# Fitting a minibinder to a diguanylate cyclase

The surface the binder covers is an exposed strand flanked by helices, on a diguanylate cyclase from an unclassified Pseudoalteromonas. The 66-residue starting binder pairs its third strand with that strand and lays its helix alongside. All structures and binding outcomes here come from computed models of the interface, not from measurements.

Target, possibly one domain of the enzyme: MNRHGFHQSVNKLDDKSGFLLIADINNFKSINDRFGHNIGDKVLHRVAQTLKEQVRGSDIVARYVGEKFVIFFPSQDSDQLKLISHRLICSVSALDFSDLNENLTQVTISVGLDKGSVEANHFELLYEKADTLLYKAKSSGKNQFIMGHLERVTV

Starting binder: MEKLKVKKVENEDFAELQIVDEDGNVVAEQGFIGVSPEELTDEQIKNFEEAAKFVRELAKEYEERR

Computed backbone of the complex, before any changes:
């Protein structure tokens, strides 16, 4: 699913409150530089498939821009989201790419997420929060998540 | 004040750290793979401290926007 498809899907939801998670493939430019664009595209596809396999059908998964993936989780609690975030990171890290190239030994992601609304008037703020936390996860060592409580979402 | 917790998920250790503001409210939680509580590296500690400082400032900015 692409960016347009993501917004079409969230606009159909009755309750647009939940968590927005943004995942980014660490060192993706290096993968393309070392192994070529065709292998890079296969890495993107397998990562996308793994993310989709680790979430429920009610969760909305899209490749948003380049190597960034966006997932919306409706009505999820914070403890559940931490477990899901850990599982996404572990599942991508465990993927075997040796069939593509024996020197492509590991692919990892970094994750930023926060709670909010995917309504059109609120989405930009929620995306900004999740993306800013993702940026810090990447600069703090990659292969990790940061989950925010930046607007102190009411439970 | 940060609290480090180690959890096992599918046979892998996963460290969790709570980032709190000056009032004691949790403003973010950070999680990463393969960290033993007794074996944090100097680099990991530095990264935690930088992330906590950044997130506290970010939380203050969003609170001021309300």
């Amino acid at each position: 699913m692409n960016r347009h498809g993501f917004h079409q899907s969230v606009n159909k939801l009755d309750d647009k409150s939940g968590f927005l998670l943004i995942a980014d493939i660490n060192n993706f430019k290096s993968i393309n530089d070392r192994f070529g664009h065709n292998i890079g595209d296969k890495v993107l596809h397998r990562v996308a498939q793994t993310l989709k396999e680790q979430v429920r059908g009610s969760d909305i998964v899209a490749r948003y821009v380049g190597e960034k993936f966006v997932i919306f989780f409706p009505s999820q609690d914070s403890d559940q989201l931490k477990l899901i975030s850990h599982r996404l990171i572990c599942s991508v890290s465990a993927l075997d790419f040796s069939d593509l190239n024996e020197n492509l030994t590991q692919v990892t992601i970094s994750v930023g997420l926060d709670k909010g609304s995917v309504e059109a008037n609120h989405f930009e703020l929620l995306y900004e929060k999740a993306d800013t936390l993702l940026y810090k996860a990447k600069s703090s060592g990659k292969n990790q998540f940061i989950m925010g409580h930046l607007e102190r979402v009411t439970v | 004040m940060e609290k480090l917790k180690v959890k096992k998920v599918e046979n892998e250790d996963f460290a969790e750290l709570q980032i709190v503001d000056e009032d004691g409210n949790v403003v973010a939680e950070q999680g990463f793979i393969g960290v033993s509580p007794e074996e944090l590296t100097d680099e990991q500690i530095k990264n935690f401290e930088e992330a906590a400082k950044f997130v506290r400032e970010l939380a203050k900015e969003y609170e001021e926007r309300r």

Each round makes replacements in the binder and compares the result with the running best.

## Round 1: E29I

What does E29I do in the binder's third strand?

Prediction: It is computed to be unfavorable. Glu29 forms a salt bridge with the target's Lys82 and a hydrogen bond to its His149. Isoleucine can make neither, though it keeps the backbone bond to target Met147 and packs against Lys82 and Met147. The pose shifts, and the new packing apparently fails to repay the losses. The starting design stays.

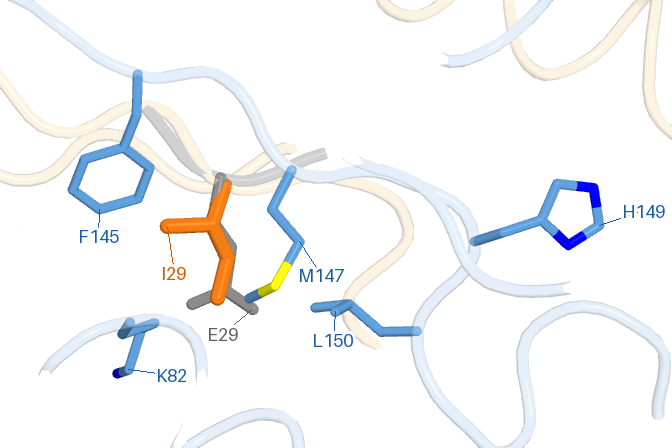
E29I near target Lys82, Met147 and His149, with the old side chain gray, the new one orange and target residues blue. Throughout, dashed lines are the polar contacts of just the one model drawn; a bond that most other predictions lack is treated as absent in the text.

## Round 2: A52L and F54L

How do A52L and F54L fare together in the helix?

Prediction: The pair is predicted to boost binding and becomes the running best. Phe54 lies against the target's Thr132 and Lys136, whereas the smaller leucine touches only Thr132. Position 52 has no steady target contact either way. The binder resettles, gaining backbone hydrogen bonds from its Asp13 to target His86 and from its Val26 to target His149. Better seating may explain the gain, but neither replacement can be credited alone.

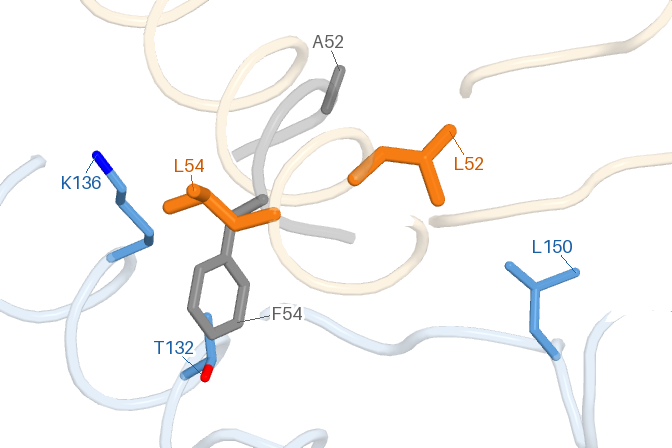
F54L and A52L with target Thr132, Lys136 and Leu150, the old binder laid onto the new pose.

## Round 3: E16Y and Y62H

What follows from E16Y in the second strand with Y62H in the helix?

Prediction: Together they are predicted to diminish binding. Tyr16 trades a salt bridge with the target's Lys82 for simple packing. His62 keeps a hydrogen bond to the backbone of target Asn121 but loses the tyrosine's contact with Glu124 and Leu125. Either loss could be responsible, and both replacements are dropped.

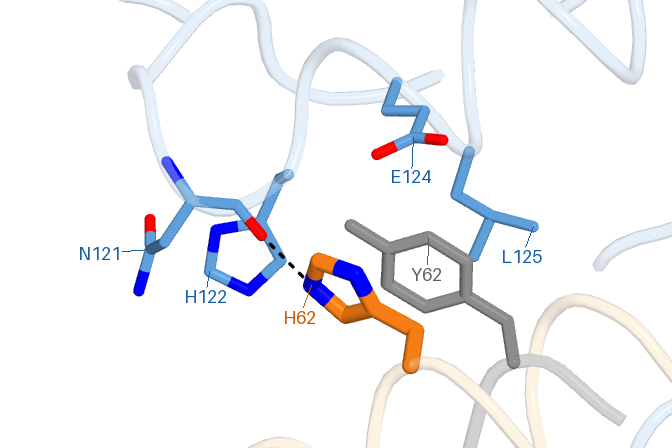
Y62H beside target Asn121, Glu124 and Leu125.

## Round 4: F48P

How does the helix respond to F48P?

Prediction: The replacement is computed to be strongly unfavorable. Phe48 rests on the target's Ile146, and with proline the model finds no reliable binding arrangement. Proline removes a large hydrophobic surface and lacks the amide hydrogen that a helix uses, so both packing and fold may suffer.

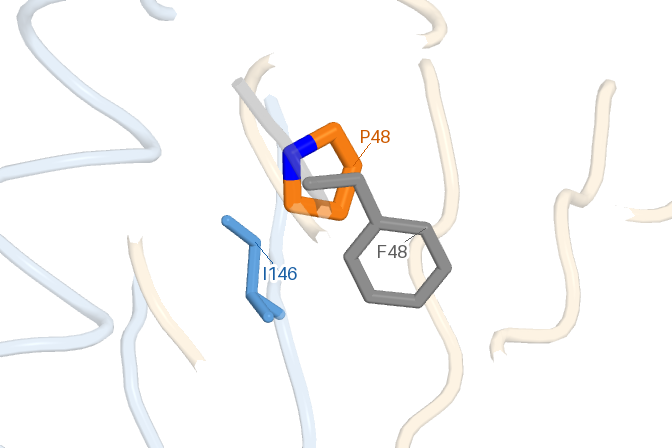
F48P next to target Ile146.

## Round 5: F32M

What happens with F32M in the third strand?

Prediction: Binding is predicted to diminish. Both side chains lie against the target's Gln144, while neighboring binder Ile33 loses target Cys90 and picks up Asn143. A flat, rigid ring may support this end of the strand better than a flexible chain.

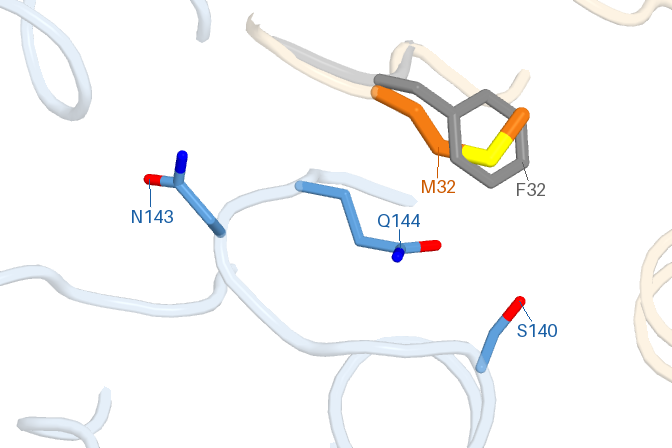
F32M with target Ser140, Asn143 and Gln144.

## Round 6: D13V

What is the effect of D13V, in a binder loop?

Prediction: Binding is predicted to stay about the same. Valine touches the target's His86 as aspartate does, but the backbone hydrogen bond to that residue disappears. Neither that bond nor the negative charge seems essential. The running best keeps Asp13.

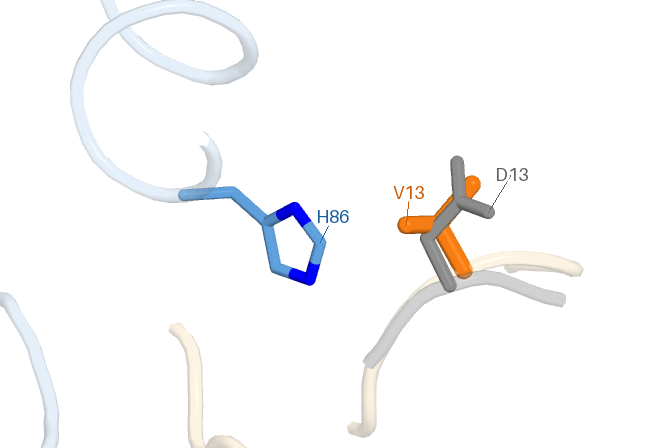
D13V beside target His86.

## Round 7: Q30I and N47D

How do Q30I in the third strand and N47D in the helix work out?

Prediction: They are predicted to diminish binding sharply. Ile30 still contacts the target's Ile146 but cannot make glutamine's hydrogen bond to its Gln144. Asp47 exchanges a hydrogen bond to the backbone of target Lys136 for a salt bridge with that lysine. The two lost bonds may outweigh the new charge pair, though their shares cannot be separated.

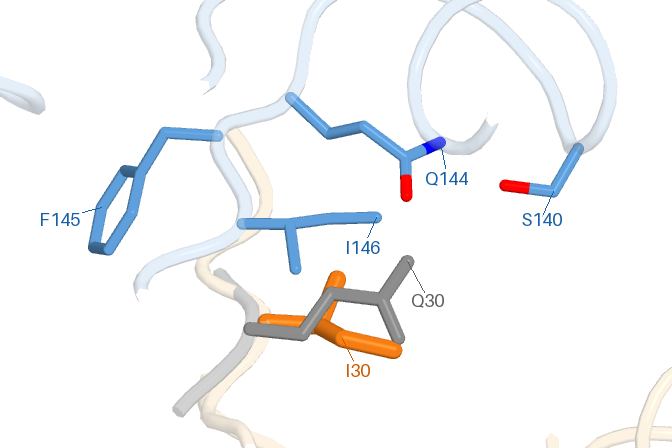
Q30I near target Gln144, Phe145 and Ile146.

## Round 8: I33N and L58W

What comes of pairing I33N with L58W?

Prediction: This combination is computed to be highly unfavorable. Ile33 ordinarily nestles among the target's His86, Ile89, Cys90 and Phe145, and Leu58 leans on its Glu128. The variant cannot be placed with confidence. Asparagine may be too polar for that largely hydrophobic patch, tryptophan too bulky for the helix face, or both.

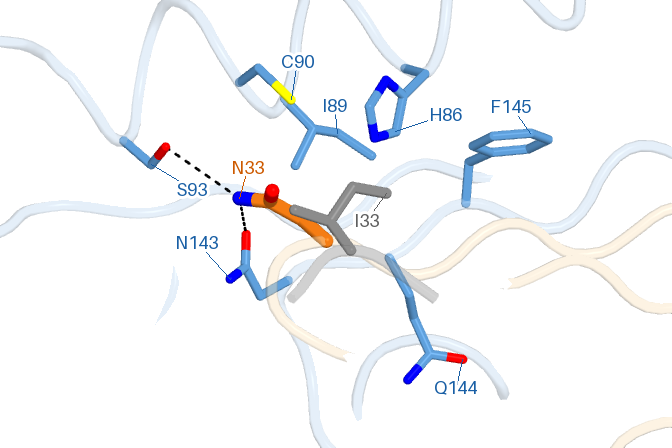
I33N among target His86, Ile89, Cys90 and Phe145.

## Round 9: A51V and R65W

Where do the helix replacements A51V and R65W lead?

Prediction: They are predicted to diminish binding greatly. Val51 contacts the target's Lys136 as alanine does, and Trp65 packs against its Leu125, where arginine only grazes Glu124. The pose moves, and binder Val26 and Glu29 lose contacts with target His149. Added bulk may push the binder out of place, but which replacement does so is unclear.

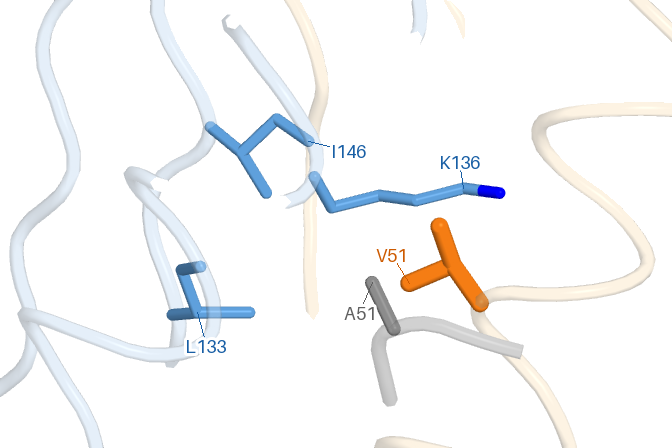
A51V near target Leu133, Lys136 and Ile146.

## Round 10: V26L and V27S

What do V26L and V27S do where the third strand begins?

Prediction: The pair is computed to be very unfavorable. Both valines form backbone hydrogen bonds with the target's His149, and the variant has no dependable pose. Valine favors an extended backbone more than leucine or serine does, so the replacements may loosen the strand pairing.

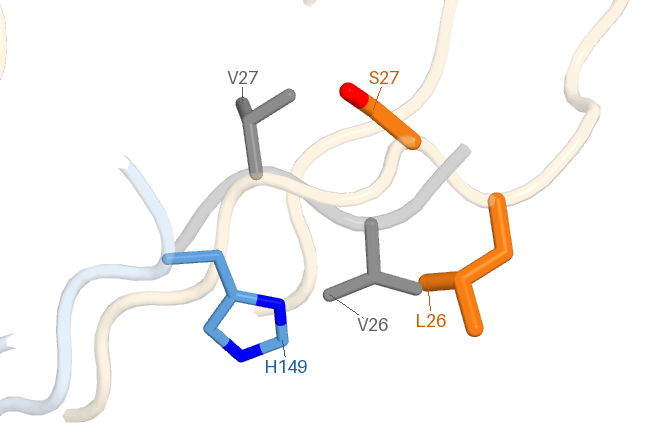
V27S and V26L by target His149, the variant laid onto the earlier design's pose.

## Round 11: D13L and F32Q

How does the binder fare with D13L and F32Q?

Prediction: Binding is predicted to diminish steeply. Asp13 and Phe32 normally touch the target's His86 and Gln144, respectively, but now the binder's placement is uncertain. Since position 13 tolerates valine and position 32 suffers even with methionine, F32Q is the likelier cause, though it is not tested alone.

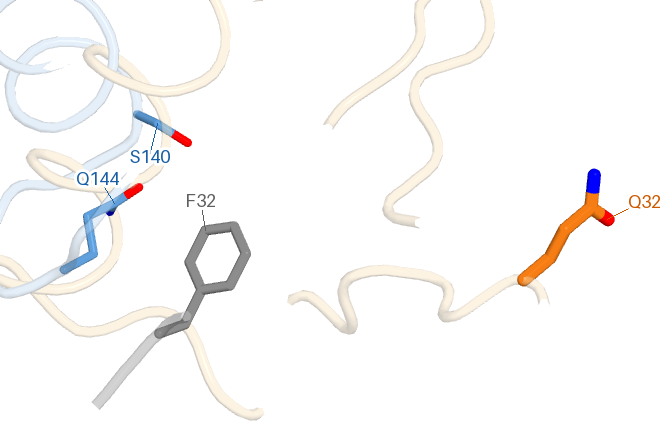
F32Q with target Ser140 and Gln144, the variant laid onto the earlier design's pose.

## Round 12: F32R

What about F32R on its own?

Prediction: It is computed to be strongly unfavorable. The ring that lies against the target's Gln144 gives way to a long, charged chain, and no convincing complex emerges. With the methionine and glutamine results, this suggests that position 32 prefers a rigid hydrophobic side chain, despite its polar partner.

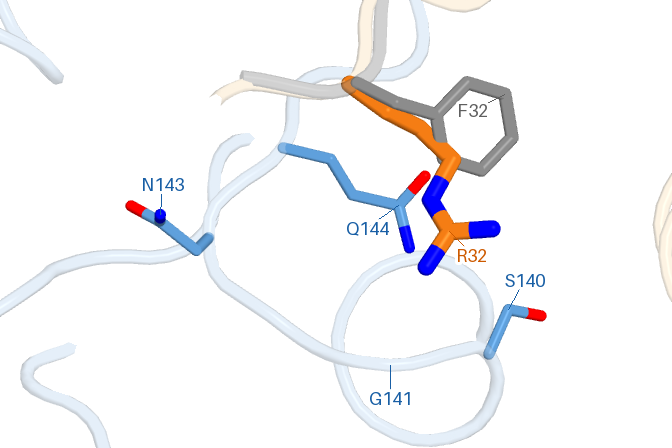
F32R near target Ser140, Asn143 and Gln144.

## Round 13: Q44S

What does Q44S change in the helix?

Prediction: The replacement is predicted to diminish binding. Gln44 hydrogen-bonds to the backbone of the target's Ser140, while serine, probably too short, makes no lasting contact. Binder Asn47 also loses its bond to the backbone of target Lys136, so the two anchors may support each other.

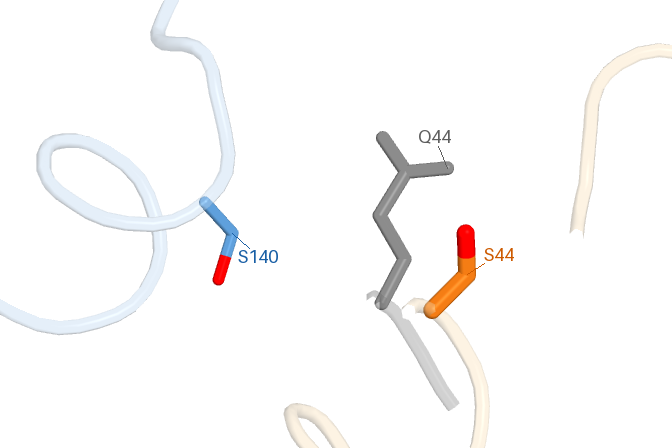
Q44S beside target Ser140.

## Round 14: L58G

Farther along the helix, how does L58G fare?

Prediction: It is computed to be markedly unfavorable. Leucine's packing on the target's Glu128 vanishes, and binder Val26 lets go of target His149. Glycine leaves a gap and tends to destabilize helices, which could explain the wider damage. With round 8, this hints that a medium-sized side chain fits here.

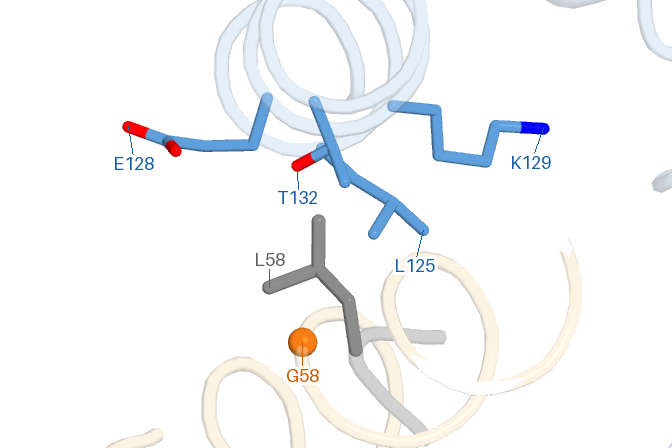
L58G facing target Leu125, Glu128, Lys129 and Thr132.

## Round 15: Q30Y

What is the result of Q30Y in the third strand?

Prediction: Binding is predicted to diminish substantially. Gln30 both hydrogen-bonds to the target's Gln144 and packs against its Ile146, whereas the tyrosine variant yields no trustworthy pose. As in round 7, losing glutamine is costly, suggesting that its reach and amide group suit this spot.

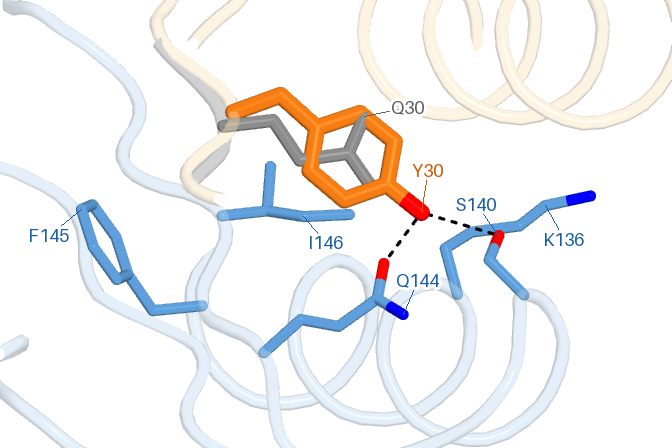
Q30Y near target Ser140, Gln144 and Ile146.

## Round 16: E29I

What does E29I do now that the binder carries Leu52 and Leu54?

Prediction: It is predicted to boost binding and becomes the running best. The salt bridge to the target's Lys82 and the hydrogen bond to its His149 are again lost. This time, though, Ile29 reaches target Leu150 as well as Lys82 and Met147, and binder Ile33 gains another backbone hydrogen bond to target Asn143. The pose adopted in round 2 may let isoleucine pack well enough to repay the losses.

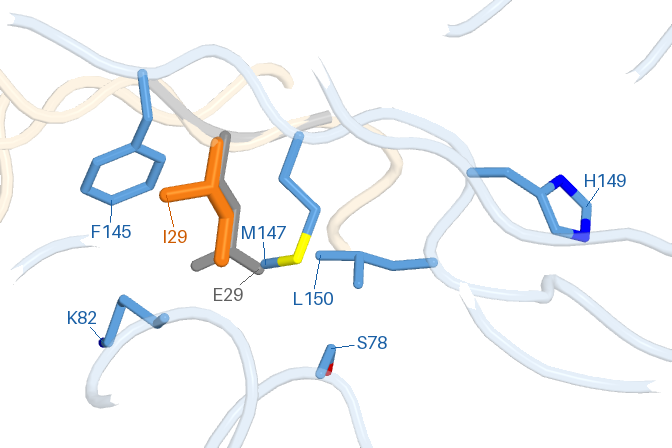
E29I among target Lys82, Met147, His149 and Leu150.

## What this target wants from a binder

The best design overall carries E29I, A52L and F54L. It is predicted to bind far better than the start, and its interface is modelled with confidence.

Final binder: MEKLKVKKVENEDFAELQIVDEDGNVVAIQGFIGVSPEELTDEQIKNFEEALKLVRELAKEYEERR

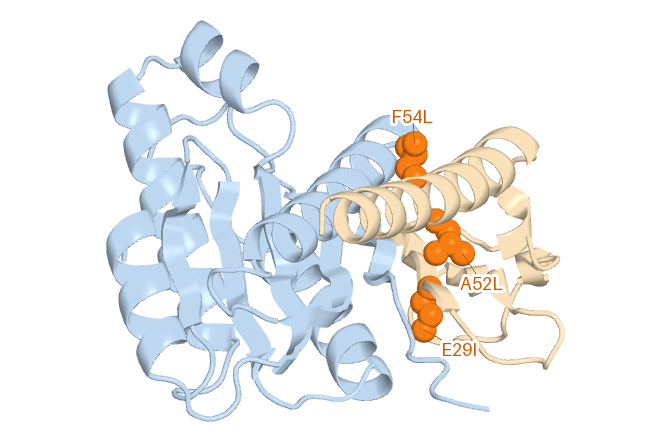
The final complex, with the target pale blue, the binder pale orange and the side chains that differ from the start as orange spheres.

The predictions favor a binder strand whose backbone pairs with the target from Asn143 to Leu150, through binder positions 27, 29, 31 and 33. Along it, they favor valines at 26 and 27, glutamine at 30, phenylalanine at 32 and isoleucine at 33, although 26, 27 and 33 are tested only in pairs. Isoleucine at 29 helps only in the design with Leu52 and Leu54.

In the helix, they favor Gln44 reaching the backbone of target Ser140, Phe48 covering target Ile146, and Leu58 against target Glu128. Paired replacements give weaker support for keeping Asn47, a small residue at 51, Tyr62, and the salt bridge from binder Glu16 to target Lys82. Position 13 appears more forgiving.

The predictions argue against proline or glycine at the helix contacts, shortening Gln44, replacing Gln30, and flexible or polar side chains at 32. They also caution that a new salt bridge or more bulk is no guarantee of improvement, and that a replacement's value can depend on how the rest of the binder sits.